# Tuning an antibody against a ferredoxin domain protein

The target is a 4Fe-4S ferredoxin iron-sulfur binding domain-containing protein from Desulfotomaculum nigrificans, and the binder is an antibody Fv. Every structure and binding effect here is a computer prediction, not a measurement.

Target: MSKFILFQDEKKCISCRSCQVQCKVNKGLGVGPKPNQIIEVGPVEVNGRLKANYVFLSCFHCDNPWCIAACPNGAIQKREEDGVIFIDQDRCAGCKSCIMACPWSAPQWDARKGKAVKCDLCKDRIDAGLKPACVTACPTNSLRLVRTEDLPDTKRVRFVRELVARGVS

Starting design: VH: QVQLQQSGAELMNPGASVKISCKSTGYTSRIYLIEWVKQRPGHGLEWMGEIVPFLNLKNHNEKFKGKAIFTADASSNTAYMELSSLTSEDSAVYYCARQPVGSYATFAYWGQGTLVTVSA VL: DVLMTQTPLSLPVSLGDQASISCRSSQTVENKYGYNLLEWYLQKPGQSPKLLIYKGSDRLSGVPDRVSGSGSGTDFTLKISRVEAEDLGVYYCFQGESPPFTFGGGTKLEIK

Co-folded model of the target and the binder:
Amino acid sequence: MSKFILFQDEKKCISCRSCQVQCKVNKGLGVGPKPNQIIEVGPVEVNGRLKANYVFLSCFHCDNPWCIAACPNGAIQKREEDGVIFIDQDRCAGCKSCIMACPWSAPQWDARKGKAVKCDLCKDRIDAGLKPACVTACPTNSLRLVRTEDLPDTKRVRFVRELVARGVS
Amino acid sequence: QVQLQQSGAELMNPGASVKISCKSTGYTSRIYLIEWVKQRPGHGLEWMGEIVPFLNLKNHNEKFKGKAIFTADASSNTAYMELSSLTSEDSAVYYCARQPVGSYATFAYWGQGTLVTVSA
Amino acid sequence: DVLMTQTPLSLPVSLGDQASISCRSSQTVENKYGYNLLEWYLQKPGQSPKLLIYKGSDRLSGVPDRVSGSGSGTDFTLKISRVEAEDLGVYYCFQGESPPFTFGGGTKLEIK
Repeated sequence: MSKFILFQDEKKCISCRSCQVQCKVNKGLGVGPKPNQIIEVGPVEVNGRLKANYVFLSCFHCDNPWCIAACPNGAIQKREEDGVIFIDQDRCAGCKSCIMACPWSAPQWDARKGKAVKCDLCKDRIDAGLKPACVTACPTNSLRLVRTEDLPDTKRVRFVRELVARGVS
Repeated sequence: QVQLQQSGAELMNPGASVKISCKSTGYTSRIYLIEWVKQRPGHGLEWMGEIVPFLNLKNHNEKFKGKAIFTADASSNTAYMELSSLTSEDSAVYYCARQPVGSYATFAYWGQGTLVTVSA
Repeated sequence: DVLMTQTPLSLPVSLGDQASISCRSSQTVENKYGYNLLEWYLQKPGQSPKLLIYKGSDRLSGVPDRVSGSGSGTDFTLKISRVEAEDLGVYYCFQGESPPFTFGGGTKLEIK
């Protein structure tokens, strides 16, 4: 099953947060909701030097999405062709159940519209042959849109293990 | 605390398949990995692989690829390992285990173990 | 695969003695954040293994002070300052950095 995911090469990330800003601009979001975030890990001492790492966190577009199960209006849907999970804004009643159901609270609250918003991998852009706004905004090419068959499961499992180790539950 | 409860001991014929369950109970998060570990009598411990149930991601020790199949039912907090084409070398105690939240440890919570005996 | 070599294989002691167990890995077990992903487990007969030490030196809550881990990179040591009856069993080191994750061969701590 071919599925899109966002991949971060952490070594290239400079913590500029252009990915956060361009995502919000592309979705017309004001202050508050952040469909993606850069999280600082550290600093730790490595060979006598302090080192911090920056982790890109957004919706995982899960195979068994809790947010879909929690939505009473069927507003959250999964695309068959690429596994993209999105919120149909017209169907969203603003109940916030998806935010509470997601382990990372990847759906965010847009108070201006009274609706949930989340990363949809910029589905309108990818359908037009363009890259997601966050990928386009990344000055070091740290972020890439890839299909799951192009990224070994070992790297994806390692990422989850590190999230659990850092206290994400 | 998280507790892991495994299915009971199995006596199997050579060439058969067996499916071992590992149910998480108590307080559990929705983000976790289940690790599988083999211990043969007179031998040490071997890591077999792992599964991330909510993403259906798997990572096998290459030694056990083709021998062990990992599955999970995330709604019931139960992971499964199926062993196929059983031989006497598969006679062992099999453990499931979980990583603790907030630490870089691998196996903080252990199941009680499932003895699989493959008869001659 | 990362080979984990434990010594000794058997360690007879009297109660109250200091015990020391060595674990050497064939390559570094340090992760990208600088943590040594080296763990120590104790298994008593008929029981599941029990985590004692992680990150080379961090004790799990409930593990007494007399049990300590040290080392870095490829060379690690578990020490028990005054052995008690509850410390008897088989100790395993484990690396969690490079799949396939691997255990040492075990060290049996037993009464002389």

Numbering runs sequentially along each chain. Binder residues are labelled heavy or light; all others are the target's.

The starting design sits on a target helix running from Asp153 to Arg166. Heavy Glu35 and Glu50 form salt bridges with Arg161, and light Glu97 with Arg158. Heavy CDR-H1 and CDR-H2 reach the loops around Cys62 and Trp104, while CDR-H3 meets the helix's end.

## Round 1: heavy Asn56 to Gly, heavy Ala105 to Gly, light Phe101 to Tyr

Problem: If the starting design takes these swaps, which way would binding move?

Solution: Probably nowhere, by prediction, so they are dropped. Light Tyr101 rests against Arg161 as the phenylalanine does, and the two heavy positions have little target contact to lose.

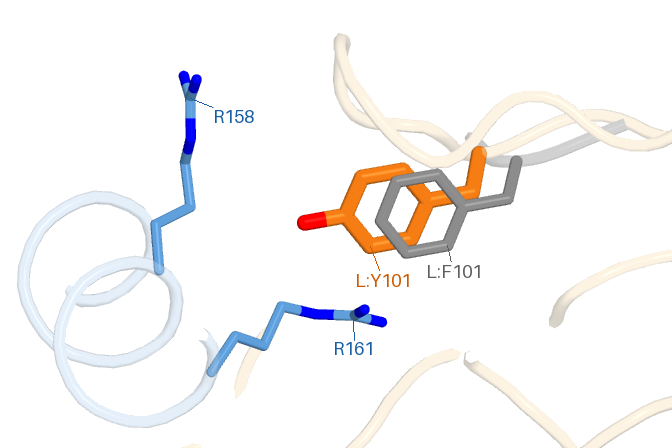
Light Phe101 to Tyr beside Arg158 and Arg161, with the old side chain gray, the new one orange and target residues blue. These views use one predicted model apiece and draw its polar contacts as dashes; the text goes by what most predictions agree on, which may be fewer bonds.

## Round 2: heavy Arg30 to Leu, heavy Tyr104 to Ile, light Tyr33 to Glu

Problem: Does this variant gain or lose affinity?

Solution: It loses predicted affinity and is discarded. Heavy Arg30 normally hydrogen-bonds to the backbone of Met100 and Ala101, which leucine's side chain cannot do. Light Tyr33 bonds to Glu10 and Arg166, and heavy Tyr104 touches Ala165. The variant has no reliable pose, so the cause is uncertain.

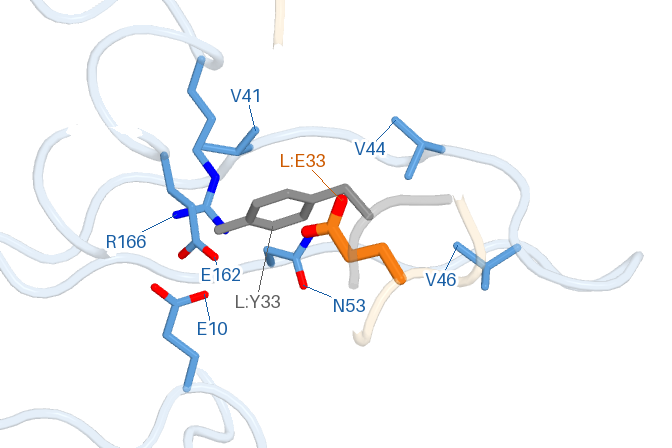
Light Tyr33 to Glu near Glu10, Asn53 and Arg166.

## Round 3: heavy Arg30 to Val, heavy Leu33 to Trp

Problem: Could this pair strengthen binding?

Solution: No, predicted binding falls sharply, and the pair is dropped. Valine cannot supply heavy Arg30's side-chain hydrogen bonds, and tryptophan may crowd the spot where heavy Leu33 meets Val160 and Arg161. Without a dependable pose, both explanations are guesses.

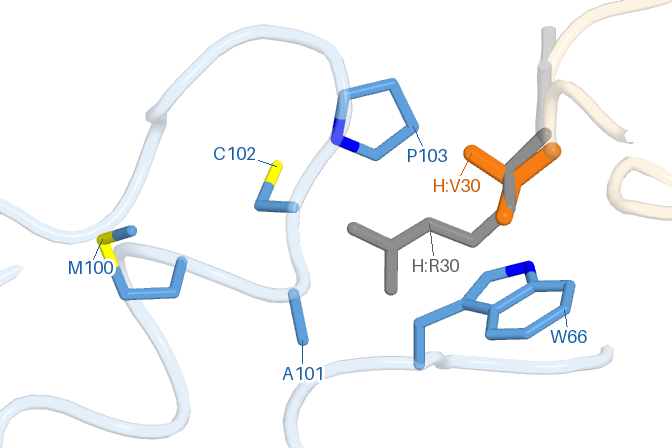
Heavy Arg30 to Val near Trp66, Met100, Ala101 and Pro103.

## Round 4: heavy Leu33 to Ile, heavy Glu35 to Leu, light Tyr35 to Arg

Problem: With these swaps, where would binding go?

Solution: Downward, the prediction says, so the starting design stays. The swaps remove an acidic partner of Arg161, reshape the neighbouring hydrophobic contact and replace a ring against Val44 with a charge. The model finds no convincing placement to separate these effects.

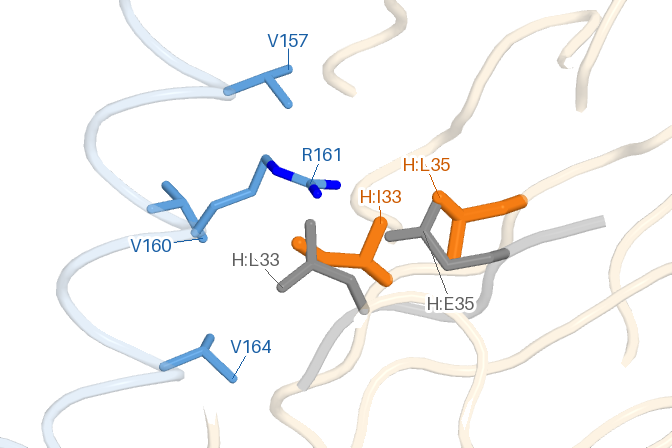
Heavy Leu33 to Ile and heavy Glu35 to Leu near Val160 and Arg161.

## Round 5: heavy Ile31 to Leu, light Glu97 to Leu

Problem: Is affinity gained or lost here?

Solution: Neither; predicted affinity is about level, and the swaps are dropped. Heavy Leu31 keeps Pro103 and Trp104, trading Val168 and Ser169 for Val160, Leu163 and Val164. Light Leu97 gives up the salt bridge to Arg158, which is either dispensable or offset by the new packing.

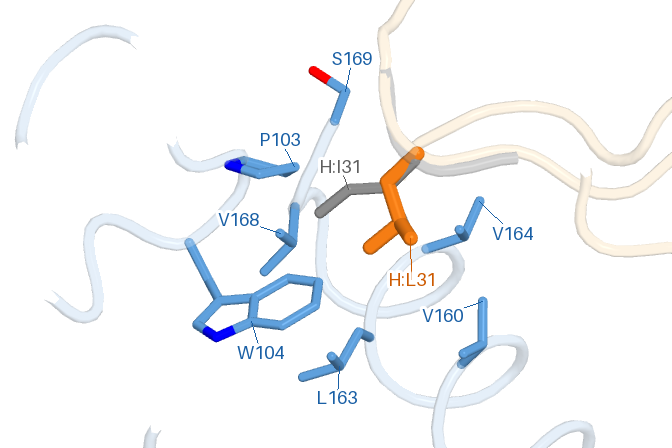
Heavy Ile31 to Leu among Pro103, Trp104, Val160 and Val164.

## Round 6: heavy Ser103 to Thr, light Lys32 to Glu

Problem: Might these swaps boost binding?

Solution: No, modelled binding stays level, and neither is kept. Heavy Thr103 preserves the backbone hydrogen bond to Ala165. Light Glu32 turns a salt bridge with Glu10 into a meeting of like charges, suggesting that this pairing matters little.

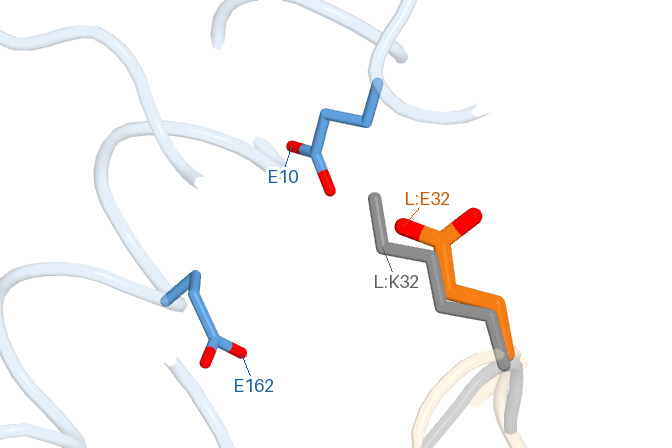
Light Lys32 to Glu near Glu10 and Glu162.

## Round 7: heavy Tyr104 to Thr

Problem: Which way would the smaller side chain move binding?

Solution: Probably nowhere; the prediction is flat and the swap is dropped. Threonine only grazes Ala165, where the tyrosine packs, while light Tyr33 gains a hydrogen bond to Glu162. The ring appears dispensable.

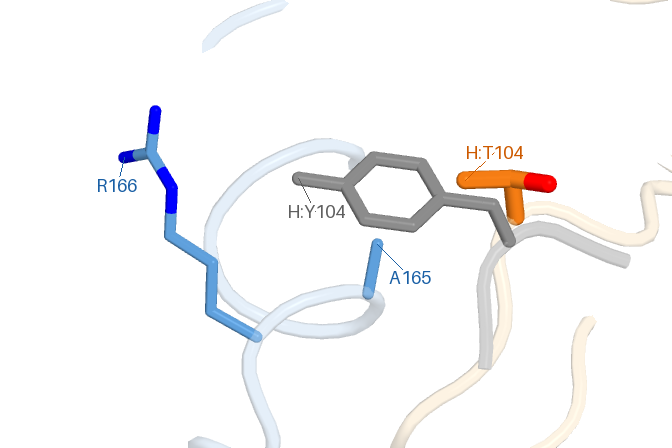
Heavy Tyr104 to Thr beside Ala165 and Arg166.

## Round 8: heavy Gln99 to Met, heavy Val101 to Thr, heavy Gly102 to Asn

Problem: Does this CDR-H3 variant gain or lose affinity?

Solution: It gains predicted affinity and becomes the best design so far. Heavy Met99 exchanges glutamine's hydrogen bond to the Arg161 backbone for broader packing along Arg161, Val164 and Ala165, a surface that plausibly suits a flexible nonpolar chain. Heavy Asn102 keeps the backbone bond to Val164 and touches Gly167, while heavy Thr101 lets go of Gly167 and Ser169. The credit belongs to the set.

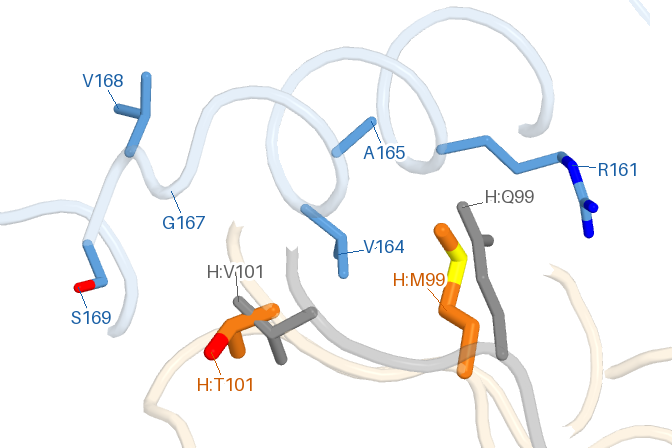
Heavy Gln99 to Met and heavy Val101 to Thr near Arg161, Val164, Ala165 and Gly167.

## Round 9: heavy Leu33 to Gly, heavy Leu57 to Phe, heavy Asn59 to Arg

Problem: Could these swaps improve on the best design so far?

Solution: No, computed binding drops steeply, and they are discarded. Glycine removes the side chain against Arg161, while bulkier residues replace those touching Thr154, Arg156 and Val157. Lost packing or crowding could be responsible, but the pose is too uncertain to tell.

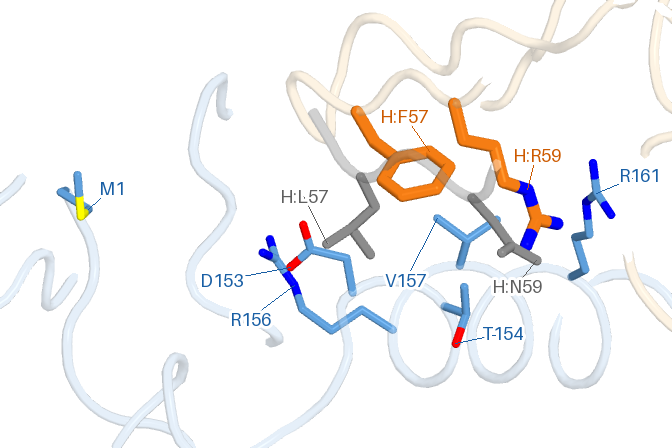
Heavy Leu57 to Phe and heavy Asn59 to Arg near Thr154, Arg156 and Val157.

## Round 10: heavy Arg30 to Ile, light Tyr33 to Phe

Problem: If the best design so far takes this pair, where would binding go?

Solution: Downward, by prediction, so neither stays. Heavy Ile30 adds Trp66 to its Pro103 contact, and light Phe33 adds Arg166 to Asn53. However, heavy Phe54 leaves Trp66, heavy Leu55 leaves Cys62, and light Lys32 approaches the like-charged Arg166. These indirect costs may outweigh the added packing.

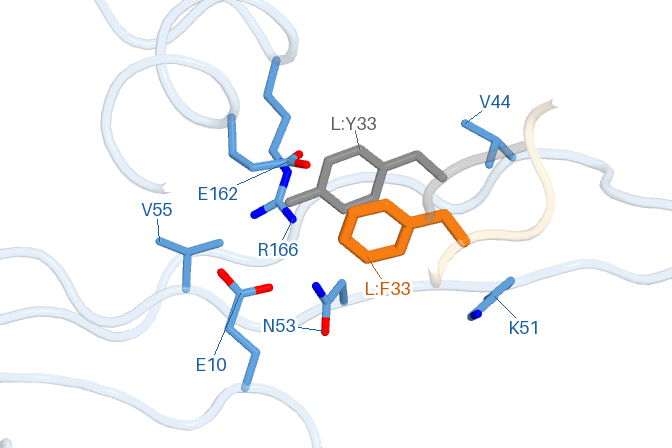
Light Tyr33 to Phe near Asn53 and Arg166.

## Round 11: heavy Leu33 to Phe, heavy Leu55 to Thr, light Tyr33 to Trp

Problem: Is affinity gained or lost with this set?

Solution: Predicted affinity is lost, and the set is dropped. Heavy Phe33 spreads across the helix, and light Trp33 adds packing and a hydrogen bond to Glu162. But small, polar heavy Thr55 largely vacates leucine's hydrophobic seat against Phe60, Cys62 and Trp104, one possible cause.

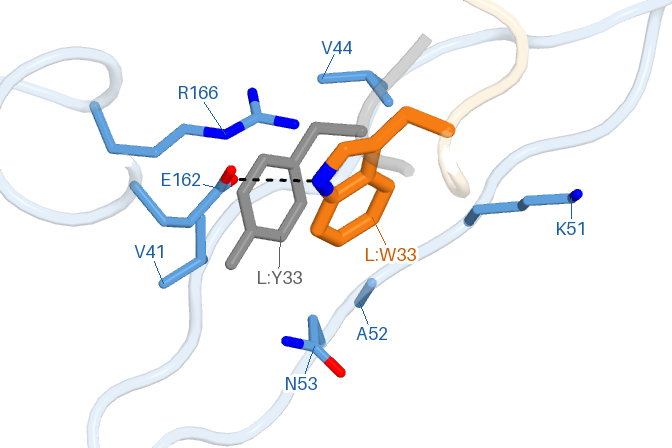
Light Tyr33 to Trp near Val41, Asn53, Glu162 and Arg166.

## Round 12: heavy Tyr32 to Lys

Problem: Could this CDR-H1 swap strengthen binding?

Solution: Yes, predicted binding rises greatly, making this the best design so far. Tyrosine merely brushes Val164, whereas lysine lies against Pro103, Trp104 and Val164 and hydrogen-bonds to Ser169. Its long carbon chain and polar tip seem to suit this spot. Heavy Ile31 yields Pro103 and Trp104, while heavy Pro53 and Phe54 gain backbone bonds to the Asp63–Asn64 stretch.

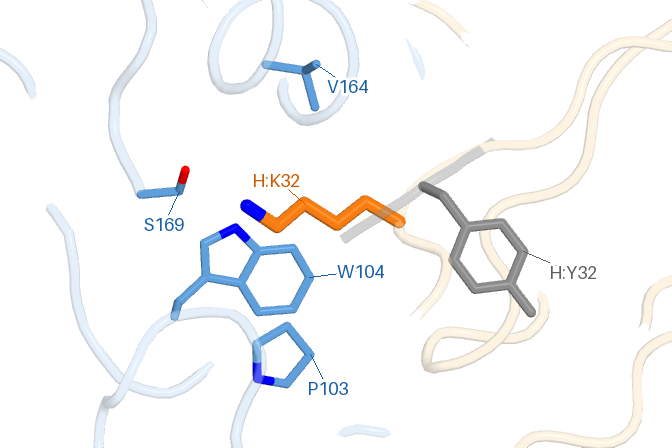
Heavy Tyr32 to Lys among Pro103, Trp104, Val164 and Ser169.

## Round 13: light Tyr35 to Leu

Problem: Which way would binding move with leucine here?

Solution: Probably nowhere, according to the model, so tyrosine stays. Leucine loses the ring's contact with Val44 and finds no replacement, suggesting that this contact contributes little.

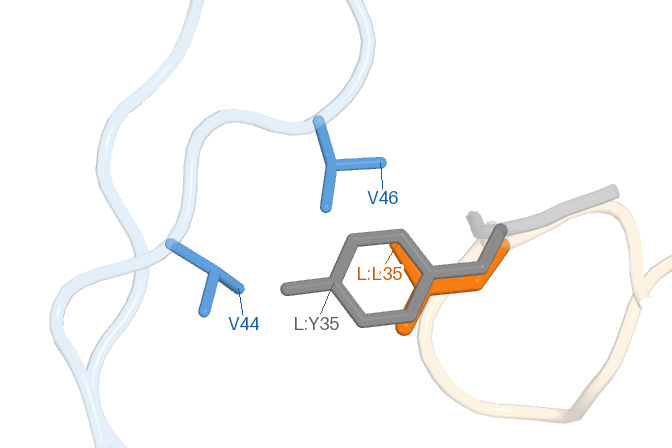
Light Tyr35 to Leu near Val44 and Val46.

## Round 14: heavy Lys32 to Asn, heavy Leu57 to Ile

Problem: Does this variant gain or lose affinity?

Solution: It loses a great deal of predicted affinity and is discarded. The shorter heavy Asn32 has no lasting target contact, and CDR-H2's backbone bonds to Asn64 vanish. Heavy Ile57 keeps Asp153 and Arg156 and adds Val157, so losing the lysine is the likelier cause, consistent with round 12.

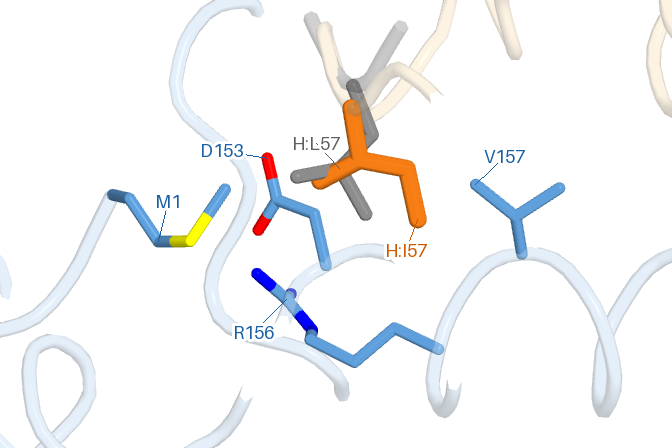
Heavy Leu57 to Ile beside Asp153, Arg156 and Val157.

## Round 15: heavy Leu57 to Asp, light Pro99 to Ile

Problem: Might this pair boost binding?

Solution: No, it is expected to reduce binding and is dropped. Heavy Asp57 forms a salt bridge with Arg156 but sits close to Asp153, where leucine packs without repulsion. Light Ile99 loses proline's faint touch on Arg158, and heavy Asn102 loses a backbone bond to Ala165. Any of these could contribute.

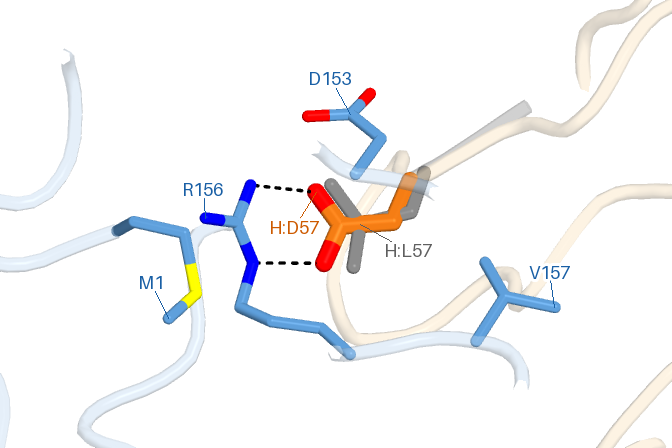
Heavy Leu57 to Asp near Asp153 and Arg156.

## Round 16: heavy Phe54 to Tyr, heavy Ser103 to Val

Problem: If the best design so far takes these swaps, where would binding go?

Solution: Upward, by prediction, and both are carried forward. Heavy Tyr54 keeps phenylalanine's packing and backbone bonds, reaches Trp66 and adds a hydrogen bond to Trp104. Heavy Val103 retains serine's backbone bond to Ala165. The tyrosine's hydroxyl is a plausible source of the gain, though the swap is never tested alone.

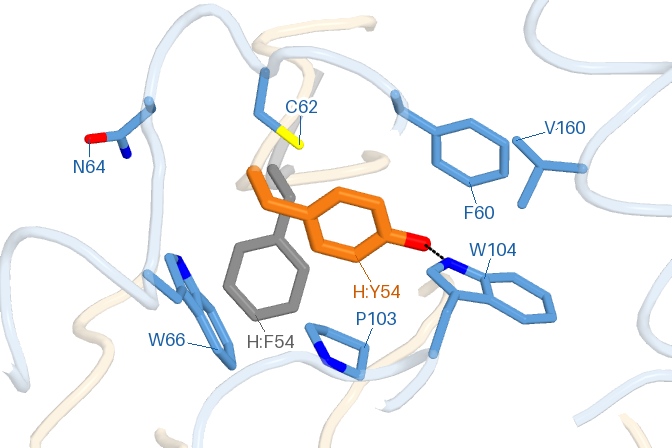
Heavy Phe54 to Tyr among Cys62, Trp66, Pro103 and Trp104.

## Round 17: heavy Leu57 to Lys, light Gly96 to Asp

Problem: Is affinity gained or lost with these charges?

Solution: Predicted affinity falls sharply, and both are dropped. Heavy Lys57 pairs with Asp153, and light Asp96 with Arg161, where glycine has no steady contact. Yet leucine's packing on Asp153, Arg156 and Val157 disappears, and heavy Arg30, Pro53 and Tyr54 all leave Trp66. The salt bridges apparently cannot repay that loss.

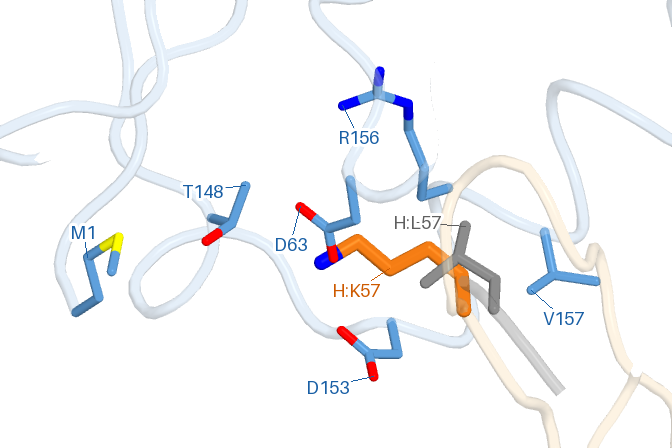
Heavy Leu57 to Lys near Asp153, Arg156 and Val157.

## What this target wants

The overall best is the round 16 design, predicted to bind far better than the start, with a confidently modelled interface. It carries heavy Lys32, Tyr54, Met99, Thr101, Asn102 and Val103.

Final design: VH: QVQLQQSGAELMNPGASVKISCKSTGYTSRIKLIEWVKQRPGHGLEWMGEIVPYLNLKNHNEKFKGKAIFTADASSNTAYMELSSLTSEDSAVYYCARMPTNVYATFAYWGQGTLVTVSA VL: DVLMTQTPLSLPVSLGDQASISCRSSQTVENKYGYNLLEWYLQKPGQSPKLLIYKGSDRLSGVPDRVSGSGSGTDFTLKISRVEAEDLGVYYCFQGESPPFTFGGGTKLEIK

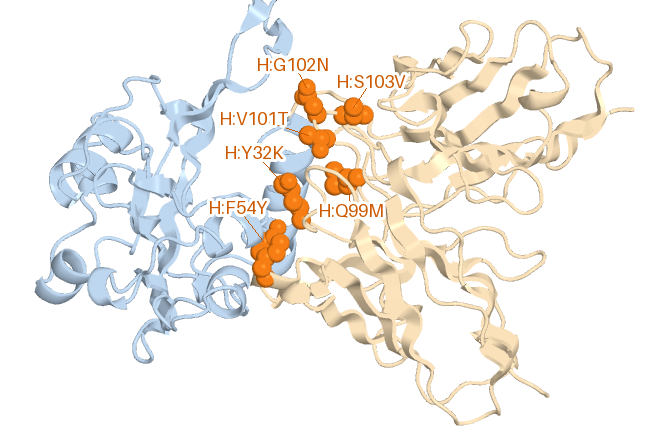
The whole final complex, with the target pale blue, the binder pale orange and side chains that differ from the start as orange spheres.

The predictions favor a heavy chain that grips both the helix and the neighbouring loops. The clearest preference is lysine at heavy 32, long enough to pack on Pro103, Trp104 and Val164 and able to hydrogen-bond. They also favor tyrosine at heavy 54 beside Trp66 and Trp104, and methionine at heavy 99 along the helix, though both arrive with other swaps. CDR-H3 holds Val164 and Ala165 through its backbone, and acidic heavy Glu50 pairs with Arg161 in both the starting and final designs.

They favor keeping heavy Arg30, the leucines at heavy 33, 55 and 57, and light Tyr33. Every variant replacing one of these fares worse, although always with other changes. Heavy 104 and light 32 and 35 appear more tolerant. Avoid shortening heavy Lys32, charging heavy 57 beside the opposite charges of Asp153 and Arg156, or adding salt bridges at the expense of hydrophobic packing.